Biochemist: Which surface of the target, UniProt Q96EV2, does this antibody Fv cover? Numbering runs sequentially along each chain.

Target: CVVSVEGLSSSTTDAQLKSLLMSVGPIQSLQMLPQQRKAIAKFKEPAHALAFQQKFHRHMIDLSHINVALIVE

Starting antibody: VH: QVQLVQSGGGLVQPGGSLRLSCAASGFTFRSYTMHWVRQAPGKGLEWVSGISGFGSATHYADSVKGRFTISRDNSKNTVNLQMNSLRAEDTAVYYCARGPHWSSGYFDYWGQGTLVTVSS VL: DVVMTQSPLSLPVTLGQPASISCRSSQSLEHSSGETYLDWYVQKPGQSPQLLIYLGSNRASGVPDRISGSGSGTDFTLRISRVEAEDVGVYYCMQALQTPYTFGQGTKLEIK

Predicted complex (target, then binder):
Amino acid sequence: CVVSVEGLSSSTTDAQLKSLLMSVGPIQSLQMLPQQRKAIAKFKEPAHALAFQQKFHRHMIDLSHINVALIVE
Amino acid sequence: QVQLVQSGGGLVQPGGSLRLSCAASGFTFRSYTMHWVRQAPGKGLEWVSGISGFGSATHYADSVKGRFTISRDNSKNTVNLQMNSLRAEDTAVYYCARGPHWSSGYFDYWGQGTLVTVSS
Amino acid sequence: DVVMTQSPLSLPVTLGQPASISCRSSQSLEHSSGETYLDWYVQKPGQSPQLLIYLGSNRASGVPDRISGSGSGTDFTLRISRVEAEDVGVYYCMQALQTPYTFGQGTKLEIK
Repeated sequence: CVVSVEGLSSSTTDAQLKSLLMSVGPIQSLQMLPQQRKAIAKFKEPAHALAFQQKFHRHMIDLSHINVALIVE
Repeated sequence: QVQLVQSGGGLVQPGGSLRLSCAASGFTFRSYTMHWVRQAPGKGLEWVSGISGFGSATHYADSVKGRFTISRDNSKNTVNLQMNSLRAEDTAVYYCARGPHWSSGYFDYWGQGTLVTVSS
Repeated sequence: DVVMTQSPLSLPVTLGQPASISCRSSQSLEHSSGETYLDWYVQKPGQSPQLLIYLGSNRASGVPDRISGSGSGTDFTLRISRVEAEDVGVYYCMQALQTPYTFGQGTKLEIK
């Protein structure tokens, strides 16, 4: 149910990223880790976490390619 | 109403410098990528440079790397292109253009264009 | 760099007739997000470029239904179902899969 999003631009806000995550499915939580240019999000269903990773890995946001990974537990 | 108004062009000798400016209004400037695209007389379009919403990512065409610097001032809603070591092949109309945050490309608003002429 | 190749480079068309412009990329422009990073622009005489089609097939605001984009992978087409006098200009495809973004050479559409 958990994804990491890395390579985030400093101009990408938590509200913006939340909206992108929710375009795939409902989320339980979003934690921004700006010092690492990273975010951790938990989906309510594991299938949505997989779908988000498959859809948005290496997607360009704000002239920055993001890396999306599934996190075990 | 979205507007992009450009300034700063002109005539300069080879090896010289110019600074182009593009003033934005009618939208939340920091929420968009900004780009420069040029067109040499009688020729097609060439993308030159792009900058992320807060300026943390910049990209350049190989033809201008090391000579041109893109920057933005979000407090003044301006994007700028500092052009150094200018060459005759840099002669073109330069357009600023707005790009999206959530995707790549698709420049939906363009400035009016500014002519830069590099000639002895 | 991704190379974009347009054909034809010159396209004379009779008013009211269809027109098609082809654009080919040196590599696929598809992304797993479902997006196709291919845009079309027109530059009318004396004007700045205008966005017509973005992300493969989406019409920009104010673009009439008679103008459409299609294609996938490396082959893309802009179609104008009935050419009008206001369609005169130079048409460009652009890939936005990766920087540097690159344009095709342009196709000059003119009325016979």

Structural biologist: The heavy chain covers the target's loops around Ser10 and Asp62, and the light chain meets target Gln54 through His59. All structures and outcomes here are computed, not measured experimentally. Each candidate is compared with the reference, the best design so far.

Biochemist: What happens with tryptophan in place of light-chain Ser33 and serine in place of light-chain Glu35?

Structural biologist: Predicted binding is about the same, so neither is kept. Ser33 touches target Lys55, and tryptophan adds packing and a hydrogen bond with target Gln54. Position 35 loses only a glancing contact with target His59.

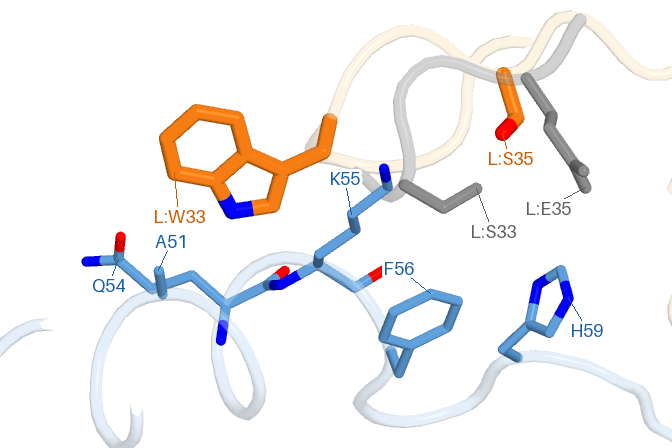
Light-chain Trp33 and Ser35 (orange, old side chains gray) with target Gln54, Lys55 and His59 (blue). These views use one predicted model apiece and draw its polar contacts as dashes; the description keeps to bonds found in a majority of the models.

Biochemist: And leucine in place of heavy-chain Ser56, with serine in place of light-chain His31?

Structural biologist: That candidate is predicted to bind worse and is dropped. Originally, Ser56 hydrogen-bonds to target Ser10, and His31 to the backbone of target His57 and Arg58. The new complex cannot be modelled reliably, and neither change can be blamed alone.

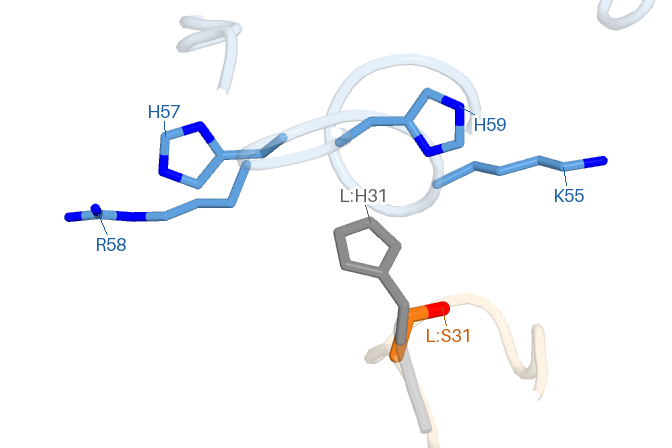
Serine in place of light-chain His31, with target His57, Arg58 and His59.

Biochemist: What about aspartate in place of both heavy-chain Ser56 and Ala57?

Structural biologist: This one is predicted to bind better and becomes the reference. Asp56 still hydrogen-bonds to target Ser10 and adds its backbone, while position 57 gives up touching target Leu63. Both aspartates form salt bridges with target Arg37, so complementary charge probably helps, though the credit belongs to the pair.

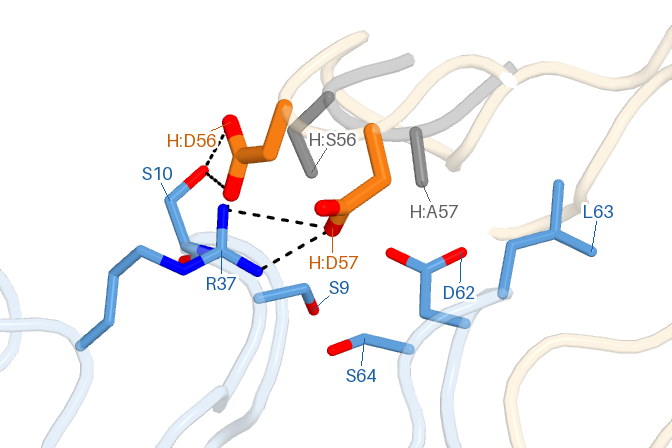
Heavy-chain Asp56 and Asp57, with target Ser10, Arg37 and Leu63.

Biochemist: On that background, how does tryptophan in place of light-chain Ser33 fare alone?

Structural biologist: Predicted binding hardly moves, and serine stays. Tryptophan lies against target Gln54 and Lys55, replacing a backbone hydrogen bond to Lys55 and contact with target Phe56. It looks like an even trade.

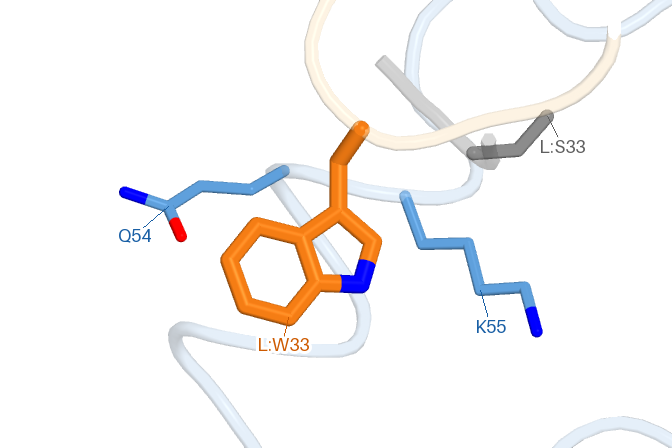
Light-chain Trp33 with target Gln54 and Lys55, the old binder superimposed on the new pose.

Biochemist: Valine in place of heavy-chain Phe54?

Structural biologist: It is predicted to bind about as well, leaving the reference unchanged. Phenylalanine rests against target Ser10 and Ser11, whereas valine reaches only Ser11, suggesting that the ring contributes little.

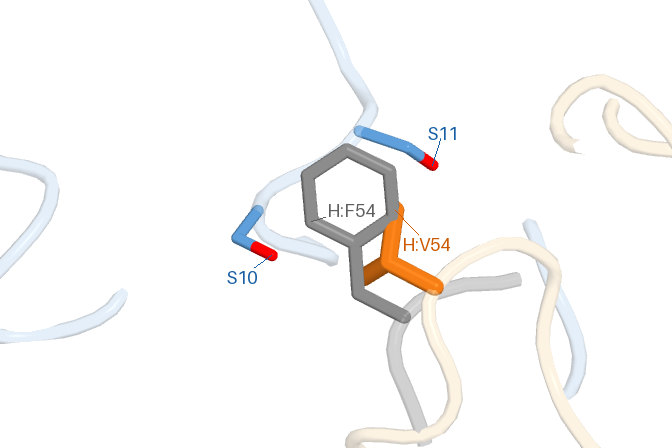
Valine in place of heavy-chain Phe54, with target Ser10 and Ser11.

Biochemist: Leucine in place of heavy-chain Phe54?

Structural biologist: Again the prediction is level, so phenylalanine remains. Leucine covers the same target serines and, like phenylalanine, offers their hydroxyls no side-chain partner.

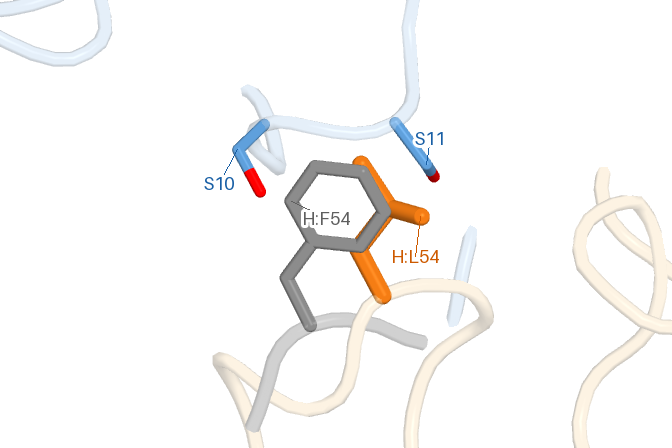
Leucine in place of heavy-chain Phe54, with target Ser10 and Ser11.

Biochemist: Serine in place of heavy-chain Phe54?

Structural biologist: This candidate is predicted to bind slightly better and is carried forward. Serine still touches target Ser10, and hydrogen-bonds to target Ser9 and, through its own backbone, to target Ser11 and Asp62. A small polar residue may suit this polar patch, although heavy-chain Asp56 loses its salt bridge.

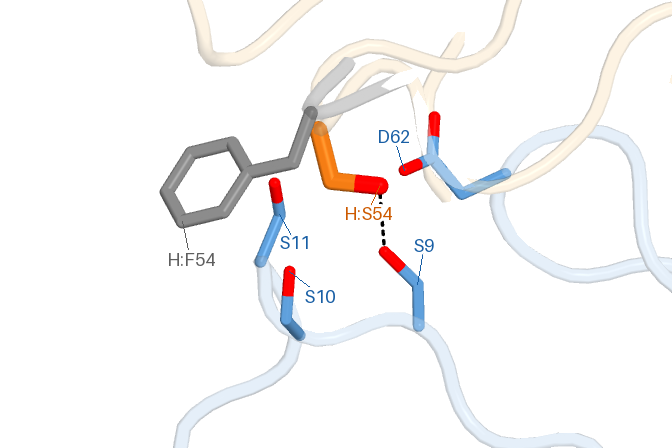
Serine in place of heavy-chain Phe54, with target Ser9, Ser10, Ser11 and Asp62.

Biochemist: What does valine in place of heavy-chain His101 do?

Structural biologist: It leaves predicted binding much the same and is not adopted. Histidine's hydrogen bond to target Thr12 goes, along with packing against target Ser11 and Ile61. The backbone pairing and packing with target Asp62 survive, and may matter more.

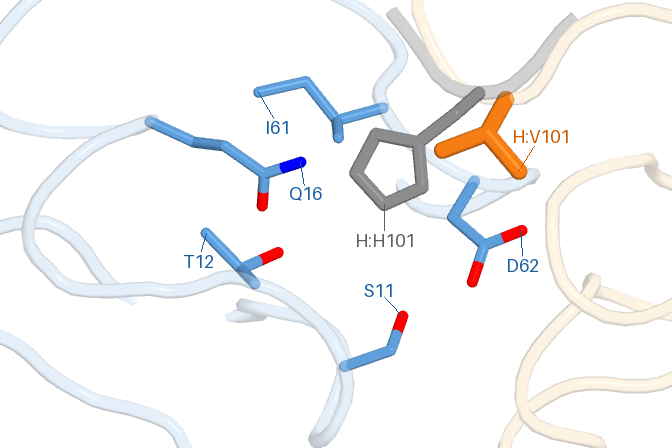
Valine in place of heavy-chain His101, with target Thr12, Ile61 and Asp62.

Biochemist: And tyrosine in place of heavy-chain His101?

Structural biologist: With tyrosine, the antibody is predicted to bind far better, making it the reference. Contacts with target Ile61 and Asp62 persist, while hydrogen bonding extends from target Thr12 to its backbone and to Ser9 and Ser11. The longer side chain plausibly delivers its hydroxyl into that polar loop.

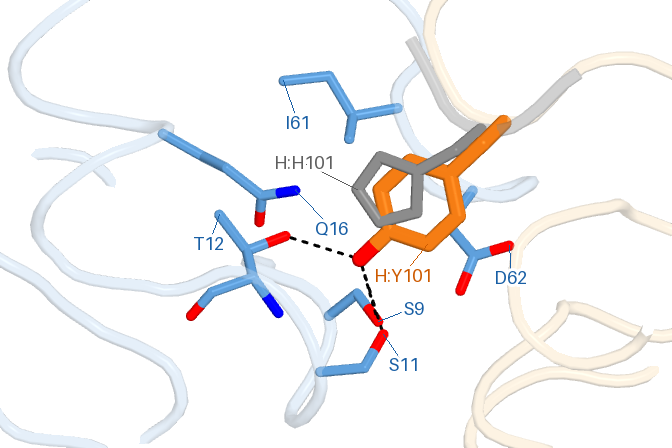
Tyrosine in place of heavy-chain His101, with target Ser9, Ser11, Thr12 and Asp62.

Biochemist: How about methionine in place of light-chain Ser32?

Structural biologist: Far worse binding is predicted, so serine stays. Serine hydrogen-bonds to the backbone of target Gln54 and Lys55, while methionine merely rests against target His57. Losing a hydroxyl at the end of that helix is the likely cost.

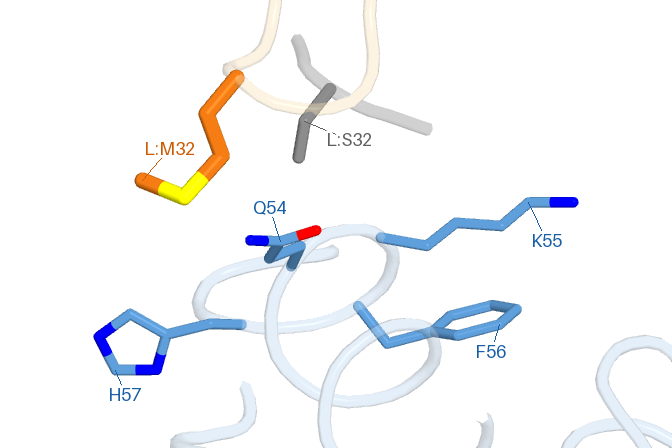
Methionine in place of light-chain Ser32, with target Gln54, Lys55 and His57.

Biochemist: Tyrosine in place of heavy-chain Ser104?

Structural biologist: It is predicted to bind far worse and is set aside. Serine simply touches target Met60. Tyrosine adds contact with target His59 and hydrogen bonds to the backbone of target Arg58 and Met60, so local contacts don't explain the result. Heavy-chain Ser54 loses its bonds to target Ser9 and Asp62, perhaps because the added bulk shifts the fit.

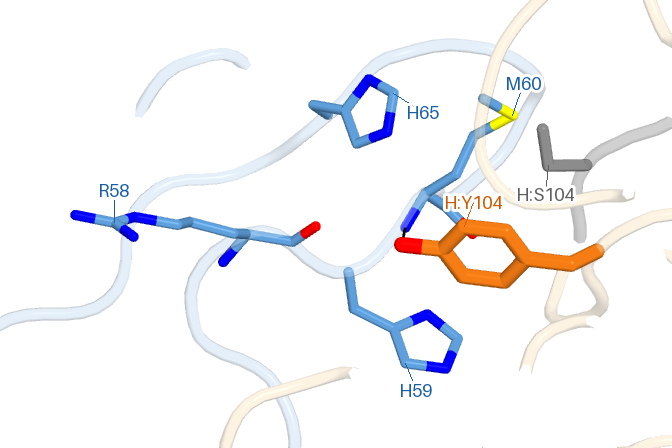
Tyrosine in place of heavy-chain Ser104, with target Arg58, His59 and Met60.

Biochemist: Aspartate in place of light-chain His31?

Structural biologist: There is no clear difference in predicted binding, and the reference stands. Histidine hydrogen-bonds to the backbone of target His57 and lies against target Arg58 and His59. Aspartate only grazes His59, so those contacts seem dispensable.

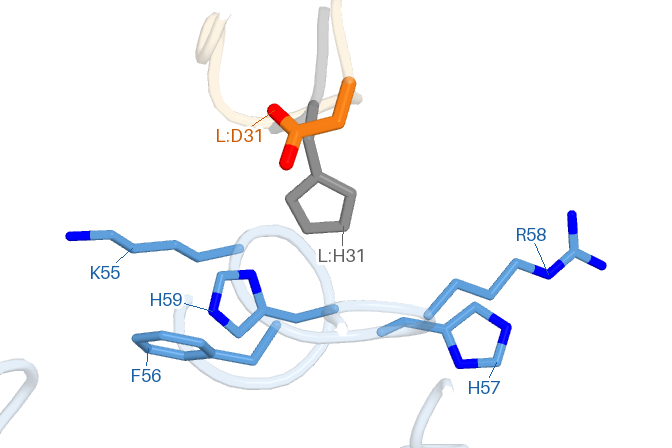
Aspartate in place of light-chain His31, with target His57, Arg58 and His59.

Biochemist: And aspartate in place of heavy-chain His35?

Structural biologist: That candidate is predicted to bind far worse, so histidine is retained. Histidine sits against target Leu63, whereas aspartate makes no lasting target contact. Lost packing and a charge near a hydrophobic side chain could both contribute.

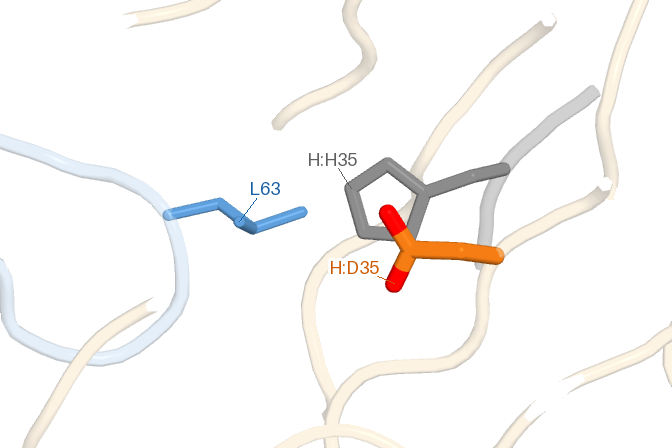
Aspartate in place of heavy-chain His35, with target Leu63.

Biochemist: What about glycine in place of heavy-chain Tyr101?

Structural biologist: Predicted binding is far worse, and tyrosine stays. Glycine preserves the backbone pairing with target Asp62 but loses the packing and the hydrogen bonds to target Ser9, Ser11 and Thr12. That points to the side chain as the source of tyrosine's advantage.

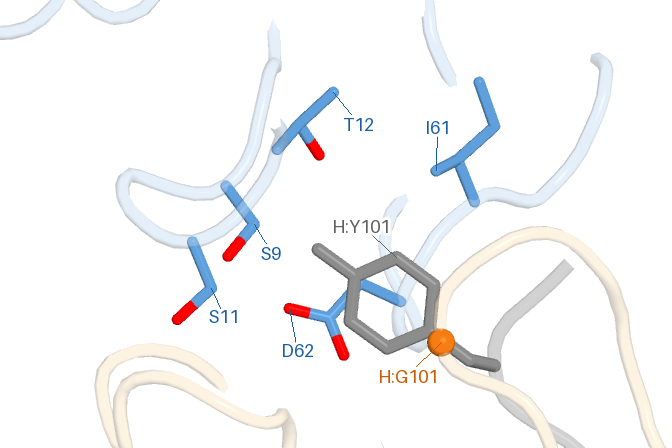
Glycine in place of heavy-chain Tyr101, with target Ser9, Ser11, Thr12 and Asp62.

Biochemist: Which design comes out best overall?

Structural biologist: The one carrying heavy-chain Ser54, Asp56, Asp57 and Tyr101, with the light chain unchanged. It is predicted to bind far better than the start, with moderate confidence in the modelled interface.

Its sequence: VH: QVQLVQSGGGLVQPGGSLRLSCAASGFTFRSYTMHWVRQAPGKGLEWVSGISGSGDDTHYADSVKGRFTISRDNSKNTVNLQMNSLRAEDTAVYYCARGPYWSSGYFDYWGQGTLVTVSS VL: DVVMTQSPLSLPVTLGQPASISCRSSQSLEHSSGETYLDWYVQKPGQSPQLLIYLGSNRASGVPDRISGSGSGTDFTLRISRVEAEDVGVYYCMQALQTPYTFGQGTKLEIK

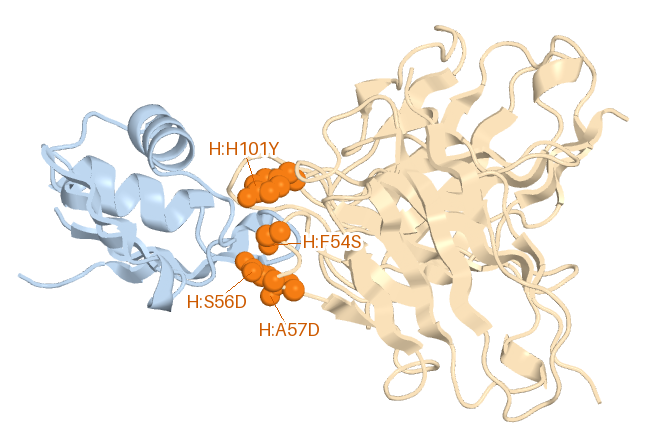
The whole final complex, target pale blue and binder pale orange, with changed side chains as orange spheres.

Biochemist: So what does this target want from a binder?

Structural biologist: The predictions favor polar partners for the target's Ser9 to Thr12 loop: above all tyrosine at heavy-chain 101, with a slight preference for serine at heavy-chain 54. They also favor paired aspartates at heavy-chain 56 and 57 near target Arg37, heavy-chain His35 against target Leu63, and light-chain Ser32 bonding to the target's helical backbone. Light-chain 31 and 33 appear more tolerant. The predictions argue against methionine at light-chain 32, aspartate at heavy-chain 35, glycine at heavy-chain 101, and a bulky tyrosine at heavy-chain 104, even though it adds contacts.